The surface this binder covers, on a DUF1579 domain-containing protein from Colwelliaceae, is made mostly of beta strands, where aromatic side chains lie among acidic and other polar ones. The binder is a helical miniprotein of 66 residues.

Target sequence: MYRREQLIGSWFSSRQQTNGETHNELAKIHSDGCYEFTFTVLDQENQLMQEYIEVGDWGLVGDVHFTIAKAEIDQQEAFPMDMANPDNYHAYQVIQLDSHIFKYQHIVTKEVFILKRVVDRIAHC

Starting binder: SPADEPQINMYLARFQARRIRRYIKKDTPESRELARENIDLLAERAGGGNPRIQEIIAEVREELAQ

In silico complex, binder last:
């Protein structure tokens, strides 16, 4: 059984693809029940090719994490999601959730995600 | 497995499809070229392994051809 507070924070993954692209995922999970997912694609020279931001609602029921995608931001323009489309509702089996790792699997696609907790980078000098 | 080196996941594929459809809807010569370029990127990233993504690619190709 996982506690809701364990999910709150920022979570990051970076994966280099065989085509030379870098795919970054940043999940910001807020205590007010909102989330923001930022997906970025960088080319071989680490230049931004694409950026996509999804915003919505999240929750945790036992060991199941769920999200409801409500809007996306693409090229700085906001688009509402079709709330009648079931593809905008996601549920994940939480496999590992601690202070460092968030590993979860989509209950339909079976895709596995592994994100690492991001701590604030504050200059302490 | 070798399949855990995905070029693209299902979530990102659906994002790209929505972007492509917005370009098609805008329906300018420039936006239609962007749609074509983004379809090619989606197909390249997807490879041949995921039939759901192949269906998405086929759908947006047909929509652009209209």
């Amino acid at each position: 059984m996982y506690r809701r507070e364990q999910l709150i924070g920022s979570w990051f993954s970076s994966r280099q693809q065989t085509n030379g692209e870098t795919h970054n995922e940043l999940a910001k999970i807020h205590s007010d029940g909102c989330y923001e997912f930022t997906f970025t694609v960088l080319d071989q020279e680490n230049q931004l090719m694409q950026e996509y931001i999804e915003v919505g609602d999240w929750g945790l029921v036992g060991d199941v994490h769920f999200t409801i995608a409500k809007a996306e931001i693409d090229q700085q323009e906001a688009f509402p999601m079709d709330m009648a489309n079931p593809d905008n509702y996601h549920a994940y089996q939480v496999i590992q959730l601690d202070s460092h790792i968030f590993k979860y699997q989509h209950i339909v696609t079976k895709e596995v995600f592994i994100l690492k907790r991001v701590v604030d980078r504050i200059a302490h000098c | 497995s070798p399949a855990d080196e995905p070029q693209i996941n299902m979530y990102l594929a659906r994002f790209q499809a929505r972007r492509i459809r917005r370009y098609i809807k805008k329906d300018t010569p420039e936006s239609r070229e962007l749609a074509r370029e983004n379809i090619d990127l989606l197909a390249e990233r997807a490879g041949g392994g995921n039939p759901r993504i192949q269906e998405i690619i086929a759908e947006v190709r047909e929509e652009l051809a209209q």

None of these binders has been made or tested, so every structure and binding effect is a prediction. Each round alters the best design so far, initially the starting binder, and is judged against it.

Round 1. Give me a call on Arg14 to Glu, in the binder's first helix: keep, cut, or indifferent?

Result: Indifferent; predicted binding is flat, and Arg14 stays. Arginine forms a salt bridge with target Asp87, whereas glutamate only grazes target His90. Since even reversing the charge is tolerated, that bridge probably contributes little.

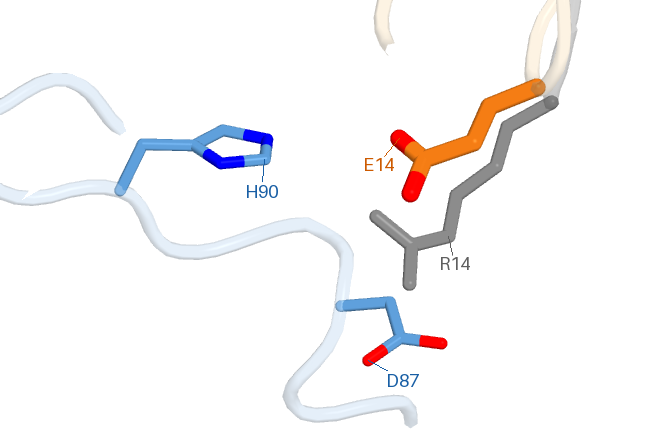
Arg14 to Glu, with the old side chain in gray, the new one in orange, and target Asp87 and His90 in blue. Dashes in these pictures mark polar contacts in a single prediction; the text follows the consensus of the predictions, so the two can differ.

Round 2. If the binder carries Gln7 to Tyr in its opening loop, does binding get stronger?

Result: No, it is predicted to stay about the same, so Gln7 remains. Hydrogen bonds to target Thr18 and His23 give way to packing against target Arg15 and a hydrogen bond to target Glu111, apparently an even trade.

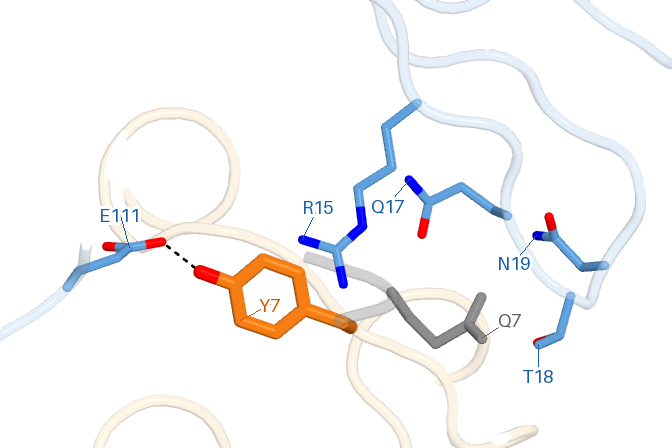
Gln7 to Tyr, with target Arg15, Thr18 and Glu111.

Round 3. With Gln16 to Glu in the first helix, how does the binder fare against the best design so far?

Result: Better, by prediction, and Glu16 is carried forward. Glutamine hardly reaches target Gln50, while glutamate hydrogen-bonds to both target Gln50 and Tyr52. A carboxylate is a strong hydrogen-bond acceptor, which may suit these two donors, though neighbouring contacts shift too.

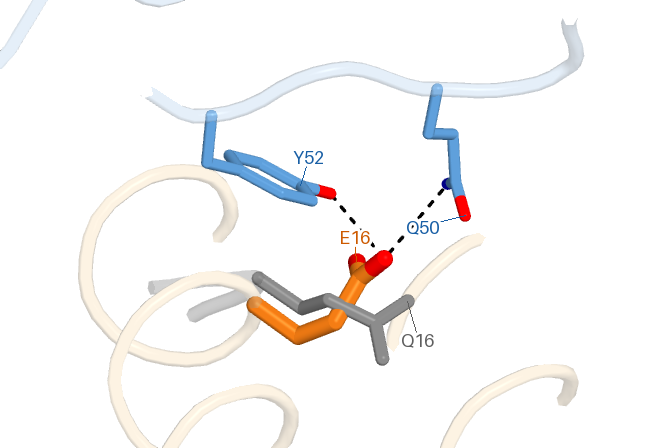
Gln16 to Glu, beside target Gln50 and Tyr52.

Round 4. Tighter or looser binding after Tyr11 to His, early in the first helix?

Result: Tighter in the model, so His11 is adopted. The smaller ring still rests against target Phe37, Phe39 and Phe113 but gives up a hydrogen bond to target Tyr104. It may fit this aromatic cluster more comfortably, and binder Glu16 also gains packing against target Tyr52.

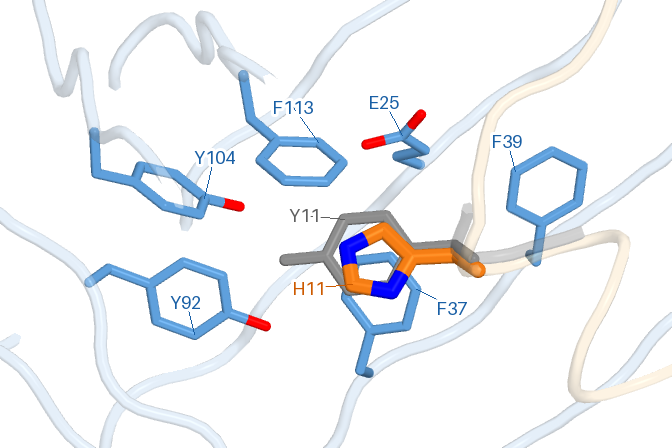
Tyr11 to His, among target Phe37, Phe39, Tyr104 and Phe113.

Round 5. Keep, cut, or indifferent: Asp4 to Gly in the opening loop, with Arg52 to Phe in the third helix?

Result: Keep; predicted binding improves, and both go forward. Binder position 4 has no lasting contact before or after. Phe52 lies against target Thr109, where arginine had no stable partner. That packing is a plausible cause, but this round cannot separate the two substitutions.

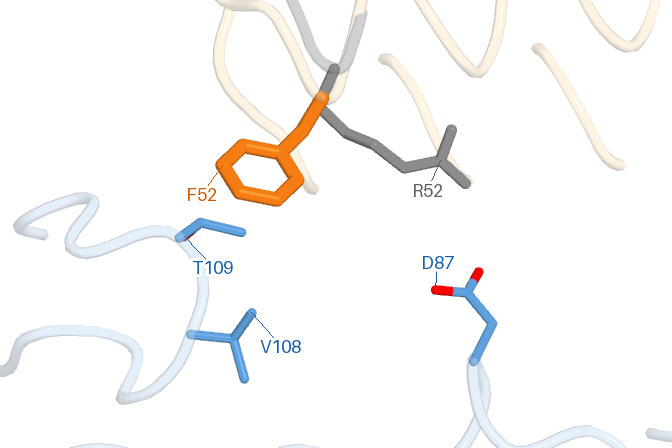
Arg52 to Phe, with target Val108 and Thr109.

Round 6. Does binding strengthen if the binder carries Asn9 to Asp in the opening loop and Arg19 to Asn in the first helix?

Result: No, it is predicted to weaken greatly, and the pair is dropped. Asp9 trades a hydrogen bond to target Glu25 for a salt bridge to target Arg15, but brings negative charge near target Glu25 and Glu111. Asn19 loses arginine's bridge to target Asp74. Either change could hurt on so acidic a surface.

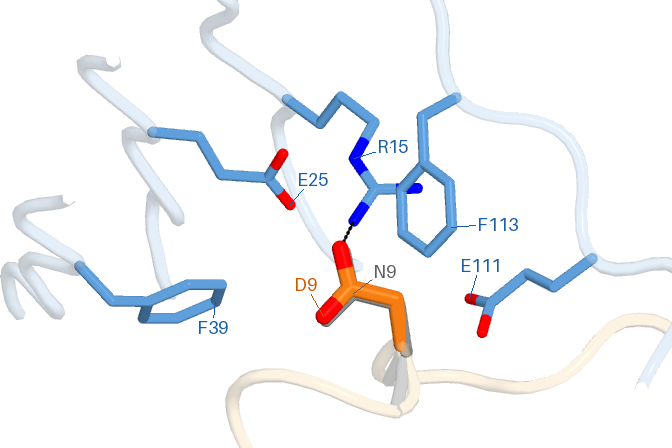
Asn9 to Asp, with target Arg15, Glu25 and Glu111.

Round 7. How does a binder with Phe15 to Arg and Glu16 to Leu, both in the first helix, compare with the best design so far?

Result: It is expected to be far worse, so neither is kept. Binder Arg15 gains a salt bridge to target Glu54 but loses the ring's contacts with target Phe39 and Glu72. Leu16 cannot hydrogen-bond to target Gln50 and Tyr52. Placing a charge among aromatic rings may be costly, although the blame cannot be divided here.

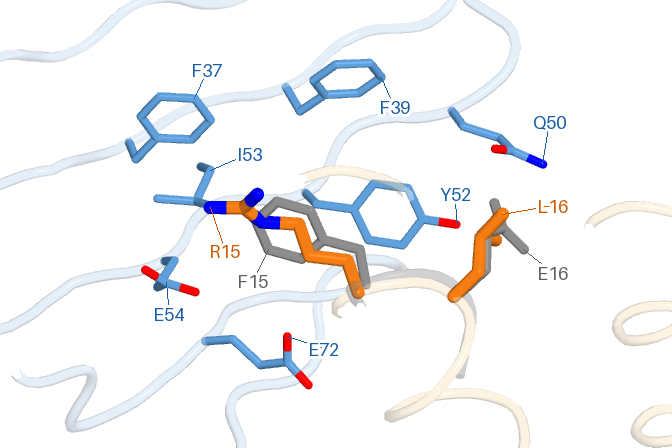
Phe15 to Arg and Glu16 to Leu, with target Phe39, Gln50, Tyr52 and Glu54.

Round 8. Is binding tighter or looser after Gln7 to Ile?

Result: Neither, really, as computed, and Gln7 stays. Isoleucine replaces the hydrogen bond to target Thr18 with packing against target Gln17 and a backbone hydrogen bond to target His23. This loop position seems to accept quite different side chains.

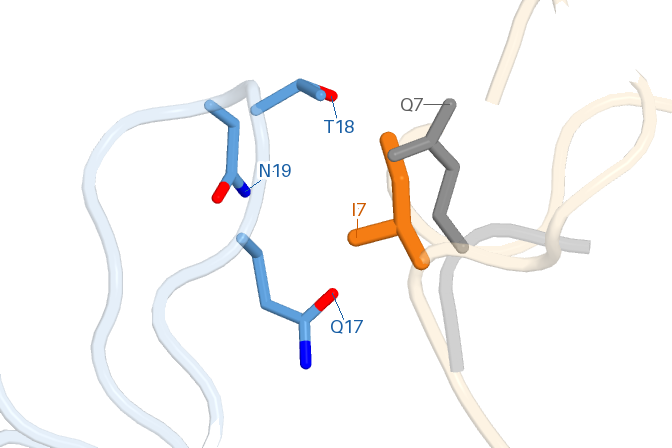
Gln7 to Ile, near target Gln17, Thr18 and Asn19.

Round 9. What is your call on Arg19 to Ile: keep, cut, or indifferent?

Result: Cut; predicted binding worsens sharply. Arginine hydrogen-bonds to target Tyr52, lies against it and target Gln75, and pairs with target Asp74. Isoleucine retains only the tyrosine packing, and binder Tyr23 loses its hydrogen bond to target Gln75. Both reach and positive charge appear to matter here.

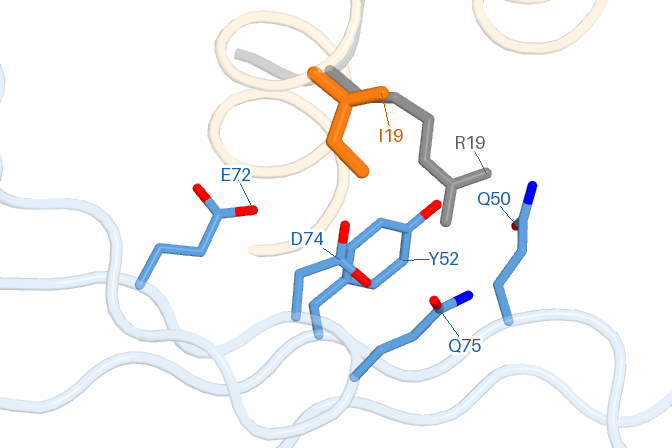
Arg19 to Ile, with target Tyr52, Asp74 and Gln75.

Round 10. If the first helix carries Leu12 to Tyr and Arg14 to Met, does binding get stronger?

Result: No, modelled binding weakens, and both are discarded. Tyr12 keeps leucine's contacts with target Phe39 and Val41 but exchanges target Tyr52 for His23, while Met14 touches target His90 as arginine does. Binder Glu16 and Tyr23 each lose a hydrogen bond, perhaps because the bulkier ring nudges the helix, though neither substitution is tested alone.

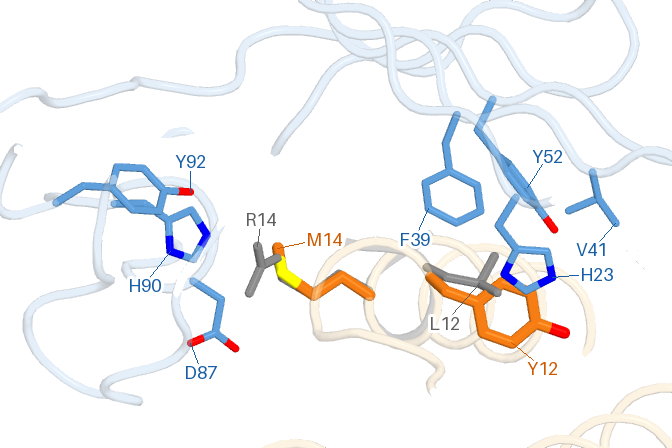
Leu12 to Tyr and Arg14 to Met, with target His23, Phe39, Val41 and His90.

Round 11. With Phe52 to Ser, how does the binder fare relative to the best design so far?

Result: Far worse, by prediction, so Phe52 stays. The short serine scarcely meets target Thr109, against which the ring packs. This suggests that the third helix benefits from reaching that target loop, although one contact hardly explains so large a drop.

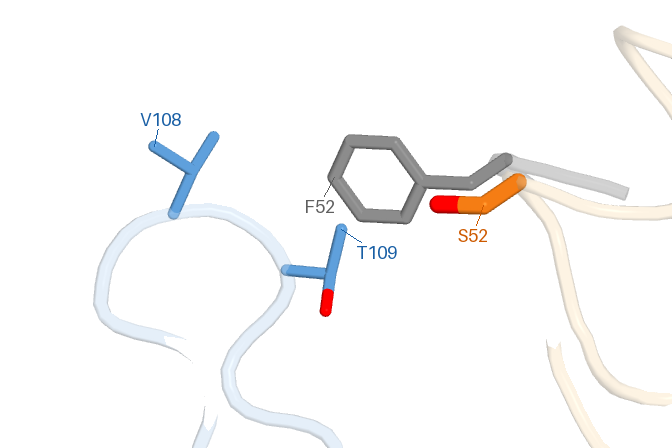
Phe52 to Ser, beside target Val108 and Thr109.

Round 12. Tighter or looser after Phe15 to Trp?

Result: Looser in the model, and Phe15 is retained. Phenylalanine touches target Phe37, Phe39, Tyr52, Glu54 and Glu72; of these, tryptophan keeps only Phe39 and Tyr52. Binder Glu16 also loses its hydrogen bond to target Tyr52. The larger ring probably cannot settle into the same space.

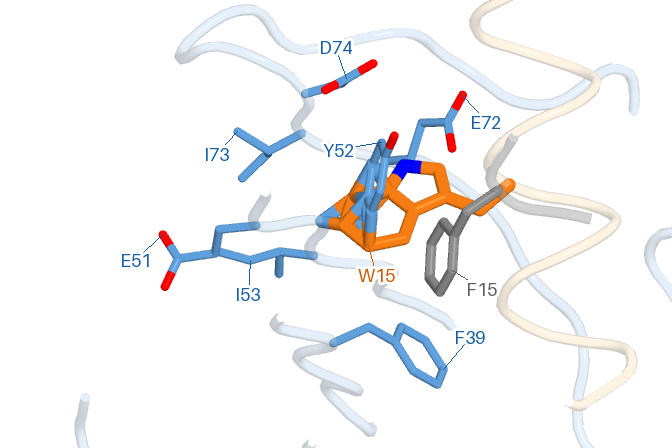
Phe15 to Trp, with target Phe39, Tyr52 and Glu72.

Round 13. Give me a call on Met10 to Arg, at the start of the first helix: keep, cut, or indifferent?

Result: Cut; computed binding is much worse. Methionine packs against target Glu111 and makes a backbone hydrogen bond to it. Arginine loses both and leans on target Thr109 instead. Binder His11, Leu12 and Arg14 also shed contacts, suggesting that this end of the helix is unseated.

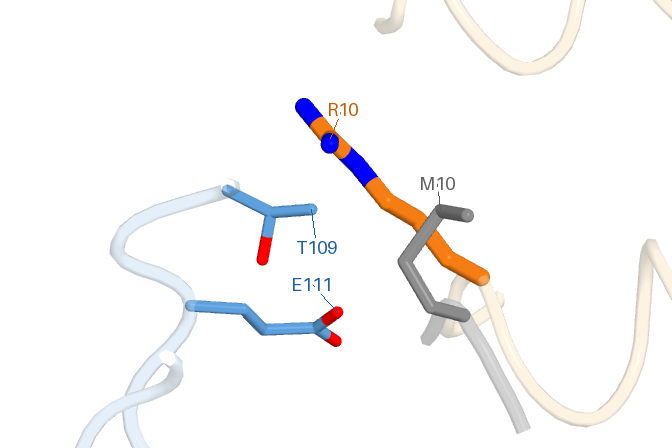
Met10 to Arg, with target Thr109 and Glu111.

Round 14. Does the binder hold more strongly if it carries Phe15 to Leu?

Result: No, predicted binding stays about the same, and Phe15 remains. Leucine keeps only target Phe39 and Tyr52, just as tryptophan does, so these contacts do not explain the different outcomes. A compact hydrophobic side chain may simply fit without disturbing its neighbours.

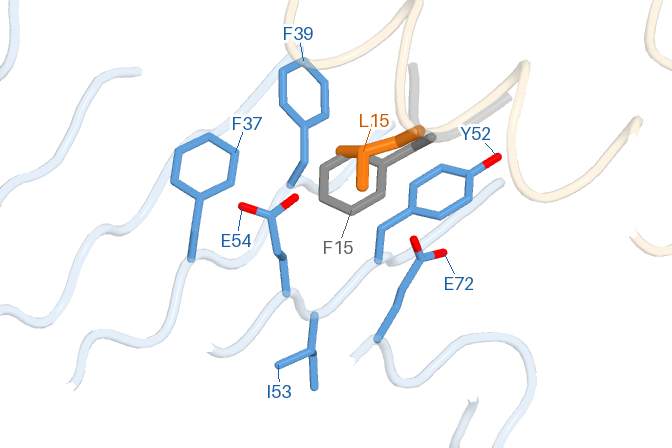
Phe15 to Leu, with target Phe37, Phe39 and Tyr52.

Round 15. How does a binder with Leu12 to Val and Phe15 to Val stand against the best design so far?

Result: It is expected to be far worse, and both are rejected. Val12 reaches only target Phe39, and Val15 only target Tyr52, while binder Glu16 loses its hold on that tyrosine. Two short, branched side chains probably underfill the hydrophobic centre, and valine also favors helices less.

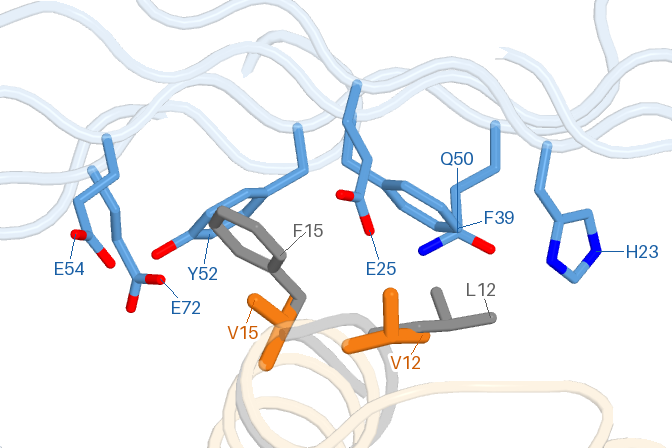
Leu12 to Val and Phe15 to Val, with target Phe39 and Tyr52.

Round 16. Tighter or looser binding after Asn9 to Val together with Arg45 to Ser, the latter in the second helix?

Result: Much looser, as modelled, so neither goes forward. Val9 lies against target Phe39 but forfeits the hydrogen bond to target Glu25. Ser45 loses arginine's salt bridge to target Glu21 and hydrogen bond to target Gln50. Packing by binder Leu12 and Phe15 also thins, and either substitution could be responsible.

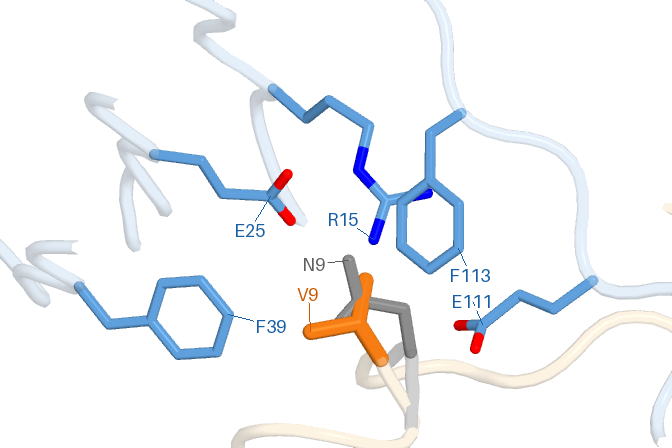
Asn9 to Val, with target Glu25, Phe39 and Phe113.

Round 17. Keep, cut, or indifferent on Phe52 to Asn?

Result: Indifferent; predicted binding is level, and Phe52 stays. Asparagine packs against target Thr109 as phenylalanine does. Set beside serine, this suggests that maintaining the contact matters more than having an aromatic ring.

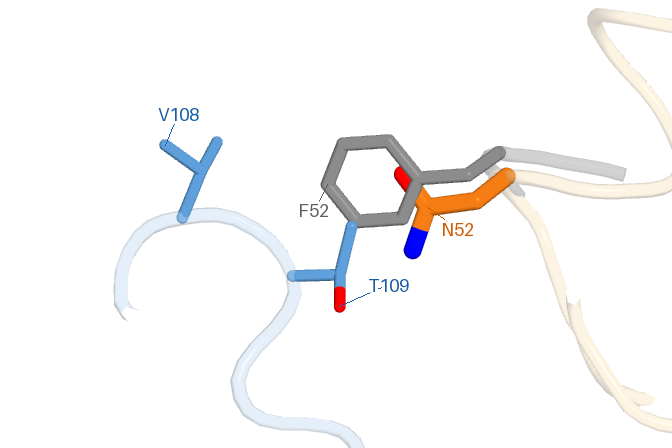
Phe52 to Asn, beside target Val108 and Thr109.

Round 18. If the binder carries Glu16 to Met, does its binding get stronger?

Result: No, it is computed to be about the same, so Glu16 remains. Methionine gives up the hydrogen bonds to target Gln50 and Tyr52 and only brushes the latter. The contacts do not explain the tie, which cautions against crediting those bonds alone for the gain in round 3.

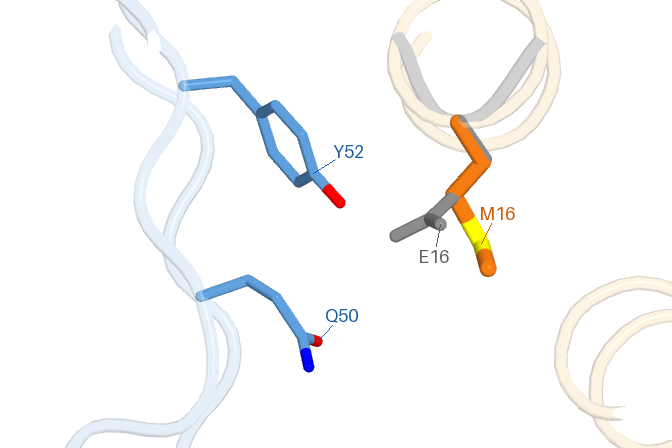
Glu16 to Met, beside target Gln50 and Tyr52.

Round 19. With Met10 to His and Arg18 to Val in the first helix, how does the binder fare against the best design so far?

Result: Worse, by prediction, and the pair is set aside. His10 keeps the backbone hydrogen bond to target Glu111 but not the packing. Val18 touches target Glu72 and Met81 but cannot form arginine's salt bridges to target Glu54 and Glu72. Either loss may contribute, as may the hydrogen bonds lost by binder Glu16.

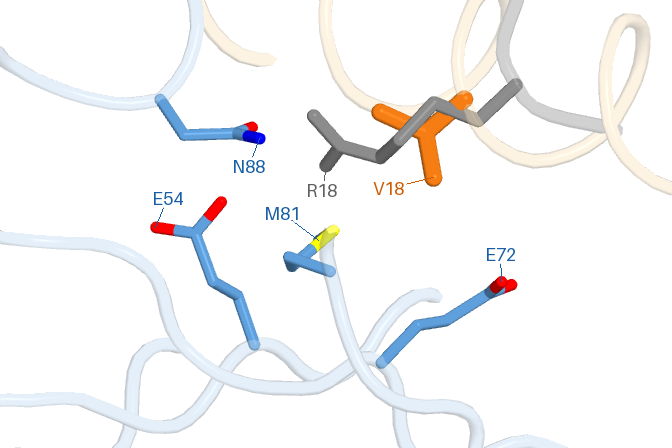
Arg18 to Val, with target Glu54, Glu72 and Met81.

The best design overall comes from round 5 and carries Asp4 to Gly, Tyr11 to His, Gln16 to Glu and Arg52 to Phe. It is predicted to bind far better than the starting binder, and its interface is modelled with confidence.

Final binder: SPAGEPQINMHLARFEARRIRRYIKKDTPESRELARENIDLLAERAGGGNPFIQEIIAEVREELAQ

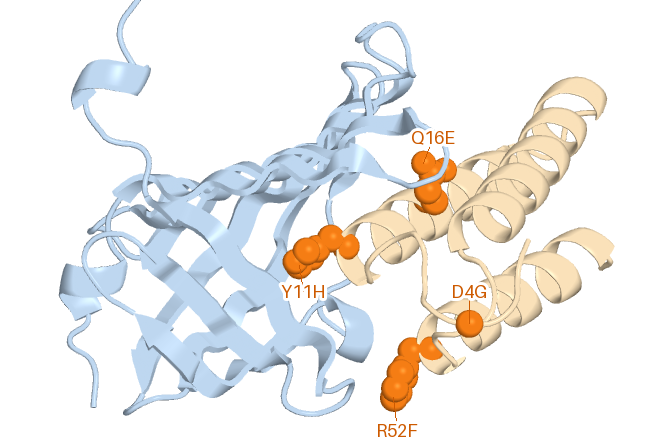
The whole final complex, with the target in pale blue, the binder in pale orange, and side chains that differ from the start as orange spheres.

The predictions favor a binder whose first helix fits closely over target Phe37, Phe39, Tyr52 and Phe113. That means histidine over tyrosine at binder position 11, leucine at 12, and phenylalanine or leucine at 15, with Met10 held against target Glu111. Tryptophan at 15, valines at both 12 and 15, and arginine at 10 are best avoided.

Around this centre, they favor positive charges and hydrogen-bond donors facing the target's acids. The clearest case is binder Arg19, paired with target Asp74. Binder Asn9, Arg18 and Arg45 also look worth preserving, though the evidence comes from paired substitutions, and Arg22 bridges to target Glu72 and Asp74 but is never varied. Binder position 52 appears to need a side chain that packs against target Thr109, as phenylalanine and asparagine do and serine does not. Glutamate and methionine serve about equally at position 16, while positions 7 and 14 seem to leave the most freedom.